The target is thylakoid lumenal 15.0 kDa protein 2, chloroplastic, from Liliopsida.

Target sequence: MGFSKVGTFSGLGSADAKVGVNKPELLPKEFSPVLDVAGFLSSGQVEPNTMENRLIQQIVDLEKDTGYKLRILAQNFPDTPGLAIKDFWVPDDRTIVFVADPTFGNIIHFNVGSTVDLDVPRNFWSRVAGKYGNMFYWKEKGEDASIEGAVVAISKCLRDPTNPNNCSEIN

Starting minibinder sequence: MALIMYRLKLIAKALREKYGAEKGSEIITKITEKYIKENNLDEDDTRELLNLMPSLIWYIIFGNESSLYQYEDELSQFE

Co-folded model of the target and the binder:
Amino acid sequence: MGFSKVGTFSGLGSADAKVGVNKPELLPKEFSPVLDVAGFLSSGQVEPNTMENRLIQQIVDLEKDTGYKLRILAQNFPDTPGLAIKDFWVPDDRTIVFVADPTFGNIIHFNVGSTVDLDVPRNFWSRVAGKYGNMFYWKEKGEDASIEGAVVAISKCLRDPTNPNNCSEIN
Amino acid sequence: MALIMYRLKLIAKALREKYGAEKGSEIITKITEKYIKENNLDEDDTRELLNLMPSLIWYIIFGNESSLYQYEDELSQFE
Repeated sequence: MGFSKVGTFSGLGSADAKVGVNKPELLPKEFSPVLDVAGFLSSGQVEPNTMENRLIQQIVDLEKDTGYKLRILAQNFPDTPGLAIKDFWVPDDRTIVFVADPTFGNIIHFNVGSTVDLDVPRNFWSRVAGKYGNMFYWKEKGEDASIEGAVVAISKCLRDPTNPNNCSEIN
Repeated sequence: MALIMYRLKLIAKALREKYGAEKGSEIITKITEKYIKENNLDEDDTRELLNLMPSLIWYIIFGNESSLYQYEDELSQFE
């Protein structure tokens, strides 16, 4: 049964000593807006056409066009850089941290800066996570489909958040 | 389920305040694990609770309410 990582709580706090949420050793030396700690953003793919590279290009374009900073962390708890992300990315008021982690069922989790929170309807983040991150969706369509679908929805919303249709059209 | 979700949210806020991001996030994980074992949660309830645990962890790490939006929306559905 391939579900040993999901549904077993003992793996969250007991194995391999430091299960703490501050593991800077999982971070690369060079800056990247996409951190594939888990390795599932490039699995079975060949450079330069990896999911990771496509996401980086979308993030760069979004930031250039809008000033909003999307940052994506793909992980499998307990293997998380955790607190080290704050020093690595130094999230500011215009930053969206998108954590993709299939360990716990819903793969999608967000933290957003204060300017993003003011500009975007608060329920947008829950709706994106509900639509694209639920276990039925990503088990059927794959982690990549969940993440790409969410990024498309986020990009559409952030390119004109004053238009409520752009942040409501995720159905 | 709603009672434990509400309590865990309050505990996460207190842990961050008292112990900081690193230690607080470790403790919330252990508290949740202990709750699941002591209450013999079935597979479905365990999965639902674990599904929301990243919201608590990332709230403790980042310290802003946006980490909890998904958690709060799910909590409202159980009430």

All structures and binding outcomes described here are computational predictions, and none has been measured.

The first design carries two binder mutations, I57->V and S67->E. In the starting binder, I57 of helix 3 rests against target F77, and S67 of helix 4 hydrogen-bonds to target N111. Together, the changes greatly decrease the binder's predicted affinity for the target. No reliable bound structure emerges, so the cause is uncertain: valine offers the aromatic ring less surface, while glutamate puts a longer, charged group where a small hydroxyl fits. The starting binder remains the current lead.

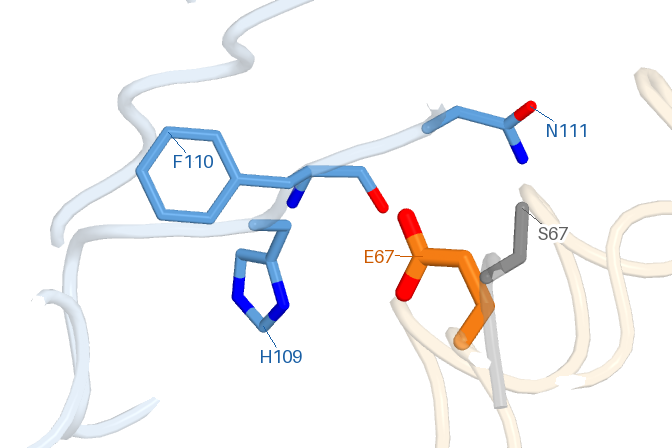
S67->E near target H109, F110 and N111, with the old side chain gray, the new one orange and target residues blue. Here and below, any dashes link polar atoms that lie close in one sampled model; the description keeps to bonds found in a majority of the models.

The next design makes R47->M in helix 3, where the arginine lies against target M135. No effect on affinity is expected from this mutation. Methionine keeps the M135 contact, suggesting that it needs no positive charge, although binder L50 loses touch with target F104 and binder N51 with target N106. The mutation is not kept.

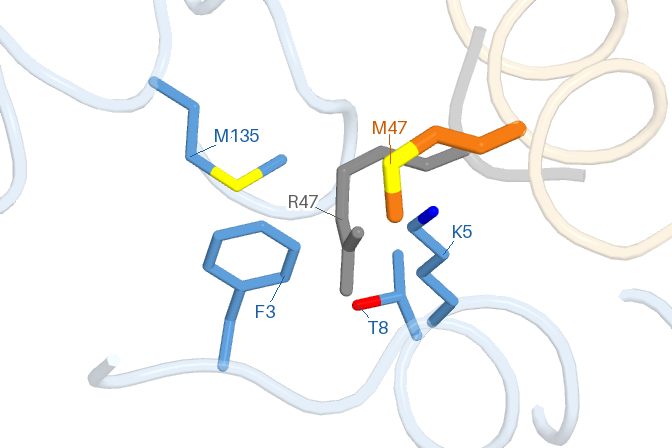
R47->M with target F3, K5, T8 and M135.

I61->A shortens a helix 3 residue that packs against target G82 and L83 and hydrogen-bonds through its backbone to target K86. This design is flagged as probably far looser than the current lead. The binder can no longer be placed on the target with confidence. Alanine retains the backbone groups, so the likely deficit is the lost hydrophobic bulk.

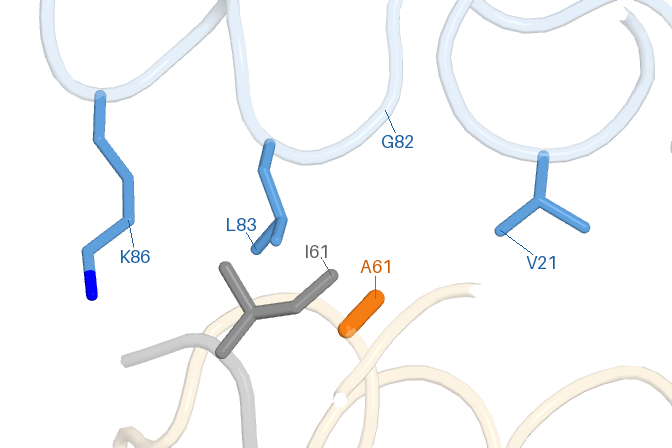
I61->A with target V21, G82, L83 and K86.

W58->N replaces the helix 3 tryptophan that sits against target L73, G82 and V99. Within the binder, this change sharply decreases computed affinity. The complex has no dependable arrangement, plausibly because a small polar amide cannot cover the nonpolar surface that the broad indole ring buries.

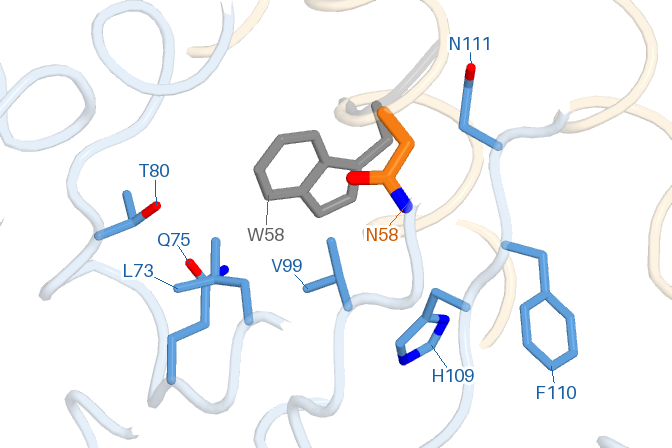
W58->N with target L73, Q75, T80, V99 and H109.

I57->G is then paired with Y69->R. Binder I57 contacts target F77, while Y69, in helix 4, packs against target D117 and R122 and hydrogen-bonds to D117 and, through its backbone, to target S126. The predicted effect on affinity is detrimental. The binder shifts, with G57 only grazing target V19 and binder L50 leaving target F104. R69 forms a salt bridge with D117 but also brings its positive charge close to R122. That repulsion, the lost F77 packing or glycine's poor helix propensity could each contribute.

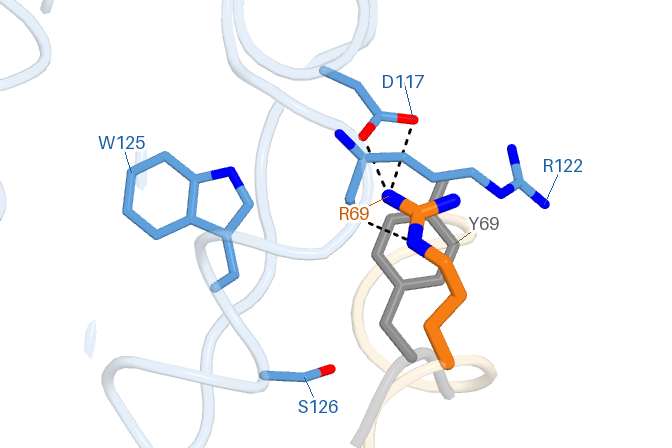
Y69->R with target D117, R122, W125 and S126.

Another design combines T32->I with W58->D. Binder T32, in helix 2, has no consistent partner on the target, whereas W58 covers target L73, G82 and V99. The pair is predicted to bind far more loosely than the current lead, and it yields no trustworthy bound geometry. Since replacing W58 alone has a similar result, aspartate is the likelier cause: a carboxylate is costly to strip of water and bury against nonpolar groups.

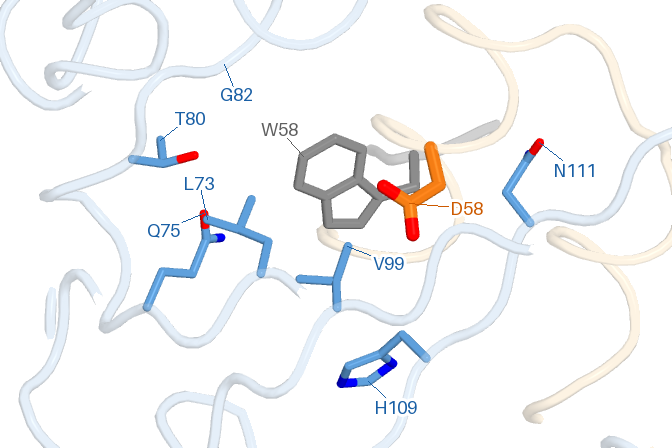
W58->D with target L73, G82, V99, H109 and N111.

L50->Y and Y69->N change the helix 3 leucine that meets target F104 and the tyrosine beside target D117, R122 and S126. These changes decrease the binder's modelled affinity. Y50 still meets F104, and N69 still hydrogen-bonds to D117 and touches R122. However, the packing against D117 and the backbone bond to S126 disappear, and binder Q70 loses target A129. Asparagine may reproduce tyrosine's polar role without its breadth, though the two mutations cannot be separated here.

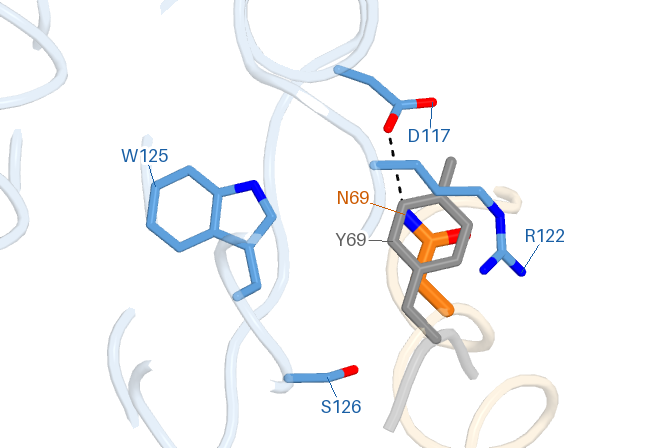
Y69->N with target D117, R122, W125 and S126.

T29->L alters a helix 2 threonine that leans on target F77. The expected effect on affinity is negligible. Leucine touches the same ring and finds no further partner, so added hydrophobicity alone appears insufficient. The current lead keeps its threonine.

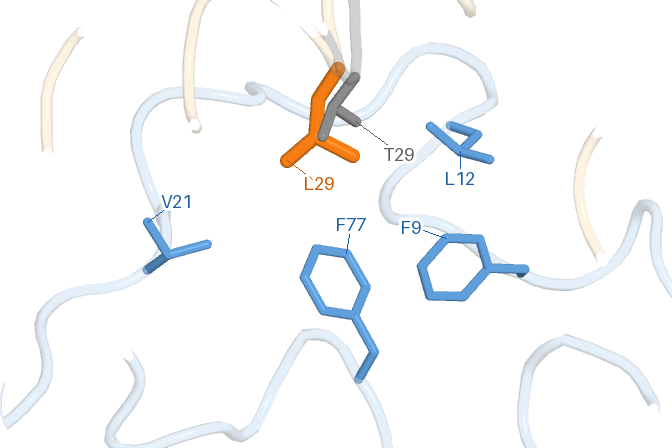
T29->L with target F9, L12, V21 and F77.

A21->H enlarges a helix 2 residue that only brushes target L83. The prediction flags this design as looser than the current lead. Histidine makes glancing contact with target L83 and K86, and binder N51 loses its packing against target N106. These small differences do not clearly explain the result.

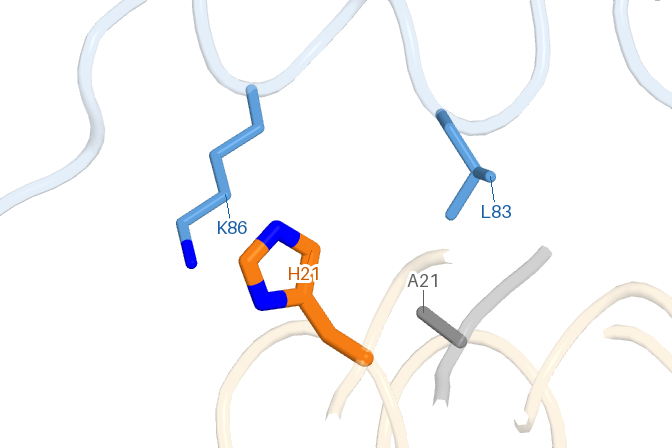
A21->H with target L83 and K86.

E33->D and I61->V each remove one carbon. Binder E33, in helix 2, has no persistent target contact, while I61 engages target G82, L83 and K86. Within the binder, the two changes lower predicted affinity. D33 now touches and hydrogen-bonds to target T8. V61 packs against L83 and K86 but lacks the G82 contact and the backbone hydrogen bond. Taken with the alanine result, this suggests that position 61 needs isoleucine's full reach, although D33 may share responsibility.

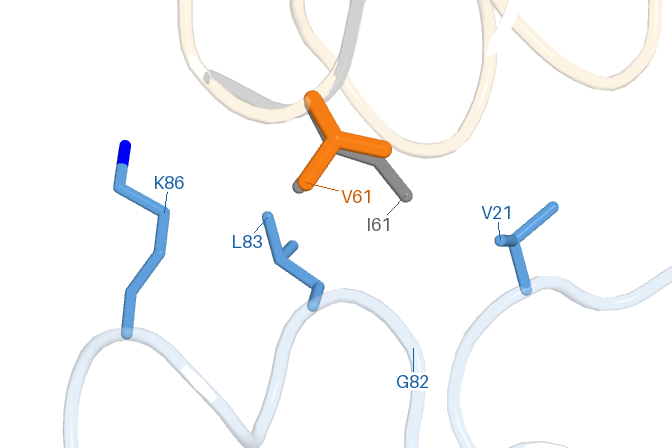
I61->V with target V21, G82, L83 and K86.

L50->R and I61->T put polar groups in place of the binder's leucine at target F104 and its isoleucine at target G82 and L83. The computed effect on affinity is strongly detrimental, and no convincing complex is obtained. Threonine is both shorter and more polar than isoleucine, which fits the earlier losses at position 61. A charge beside F104 may add to the cost.

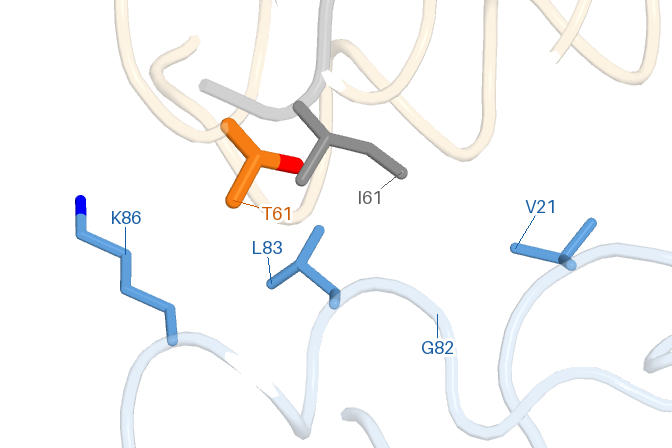
I61->T with target V21, G82, L83 and K86.

T29->I returns to the binder threonine next to target F77. This design is flagged as probably tighter than the current lead, a prediction that makes it the new lead. Isoleucine retains F77 and also reaches target L12, although binder N51 loses its packing against target N106. Because leucine makes no appreciable difference here, shape seems to matter: isoleucine keeps threonine's branch at the beta carbon while adding nonpolar surface.

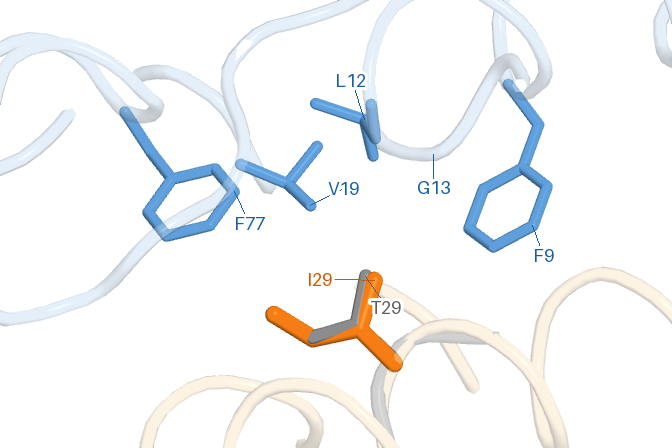
T29->I with target F9, L12, G13, V19 and F77.

With I29 in place, L50->W enlarges a binder leucine that now contacts both target F9 and F104. The change decreases the binder's expected affinity. Tryptophan touches the same two rings, while binder E33 loses a contact with F9. The bulkier side chain gains no partner and may disturb the packing around it, so leucine stays.

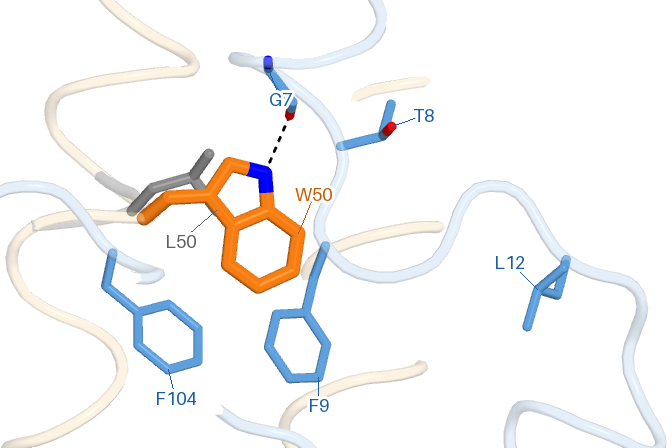
L50->W with target T8, F9, L12 and F104.

I36->R is next combined with E43->D. Binder I36, in helix 2, lies against target F9, and E43, in helix 3, makes no lasting contact with the target. The predicted effect on affinity is beneficial, and both mutations pass into the current lead. Neither new residue engages the target steadily, but contacts appear elsewhere: binder I57 packs against target F77, binder S66 hydrogen-bonds to target N111, and binder E72 rests on target R122. The benefit may be an indirect adjustment of fit, and it cannot be assigned to either mutation.

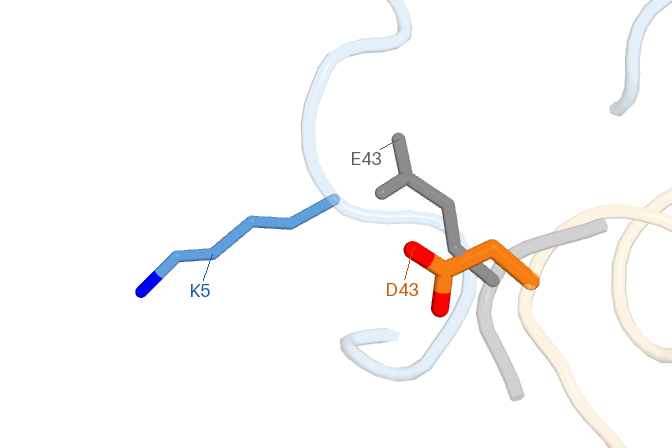
E43->D with target K5.

P54->I replaces a proline within helix 3 that contacts target F104 and H109. The design is predicted to be tighter than the current lead, and the mutation is carried forward. Isoleucine keeps both partners and adds target F77 and D101. Along the same helix, binder R47 gains target F104, N51 hydrogen-bonds to target H109, and W58 reaches target I85. The larger side chain probably fills the space among the aromatic rings better, and restoring the backbone NH that proline lacks may also steady the helix.

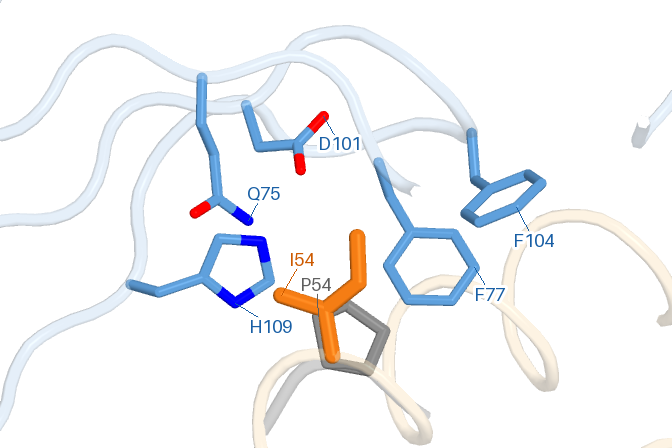
P54->I with target Q75, F77, D101, F104 and H109.

F62->Y is tried together with Y69->D. Binder F62, in helix 3, sits among target K86, P91, V97 and N111. Y69 now packs against target D117, R122 and W125 and hydrogen-bonds to D117. The changes greatly decrease the binder's computed affinity. Y62 keeps the same neighbours, whereas D69 forms a salt bridge with R122 and gives up D117 and W125. Losing the ring and placing an acid near D117 could explain the result, though the added hydroxyl at position 62 may also be poorly accommodated.

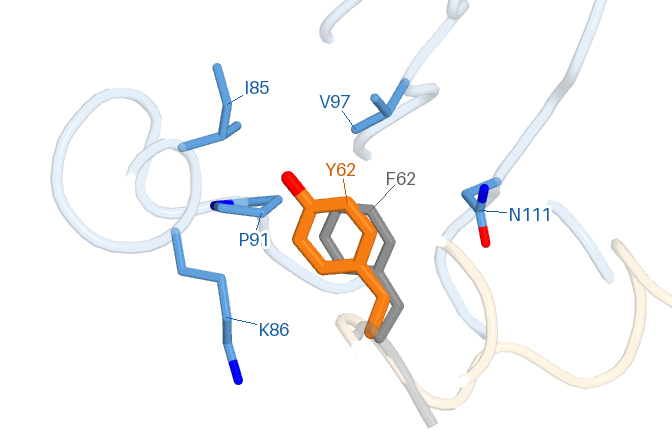
F62->Y with target I85, K86, P91, V97 and N111.

S67->V removes a helix 4 hydroxyl that hydrogen-bonds to target N111. The modelled effect on affinity is detrimental. Valine only skims target F110, and neighbouring binder S66 also loses its bond to N111. Farther away, binder E22 and I29 part from target N22 and V19, respectively. A small hydrogen-bonding side chain seems to suit this site, which also agrees with the earlier design containing glutamate here.

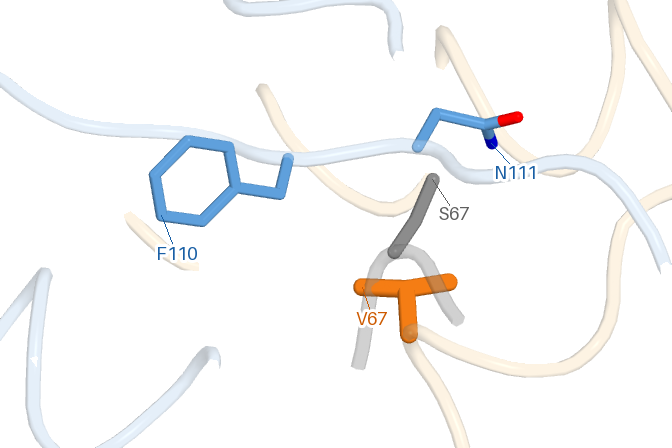
S67->V with target F110 and N111.

I29->N is combined with N51->T. In the current lead, I29 packs against target V19 and F77, while N51, in helix 3, touches target N106 and hydrogen-bonds to its backbone and to target H109. The prediction flags the pair as far looser than the current lead. N29 retains only F77, and T51 trades the asparagine's contacts for a bond to the backbone of target G105. Reduced nonpolar packing and threonine's shorter reach are both plausible causes, and neither mutation is kept.

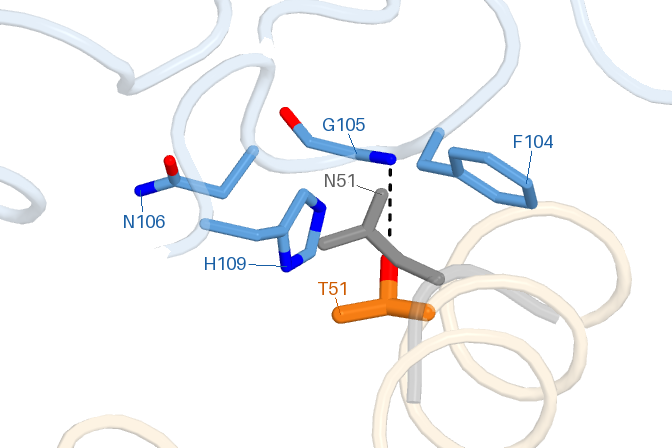
N51->T with target F104, G105, N106 and H109.

The best design overall carries T29->I, I36->R, E43->D and P54->I. Its interface is modelled with confidence, and it is predicted to bind far better than the starting binder.

Final sequence: MALIMYRLKLIAKALREKYGAEKGSEIIIKITEKYRKENNLDDDDTRELLNLMISLIWYIIFGNESSLYQYEDELSQFE

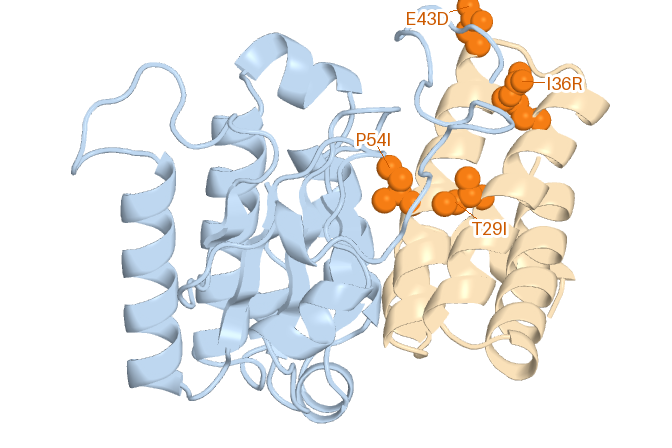
The final complex, with the target pale blue, the binder pale orange and side chains that differ from the start shown as orange spheres.

Against this target, the predictions favor a closely fitted hydrophobic face on binder helix 3. Its clearest anchors are the large aromatic W58, over target L73, G82, I85 and V99, and the full-length isoleucine at position 61, against target G82, L83 and K86. Isoleucine is also favored at binder positions 54 and 29, both adjoining target F77. Binder L50, I57 and F62 complete this packing, although I57 and F62 are changed only alongside other residues. Binder R36 and D43 are favored as a pair, without a direct contact to explain why.

Around that core, the predictions favor neutral hydrogen-bonding groups of the appropriate length, most clearly binder S67 at target N111. Paired mutations also support keeping binder N51 at target N106 and H109, and binder Y69 beside the oppositely charged target D117 and R122, where designs with either charge fare worse despite a new salt bridge. The changes to avoid are shrinking the hydrophobic anchors or making them polar, removing the hydroxyl at binder position 67, and adding bulky rings at binder positions 21 and 50.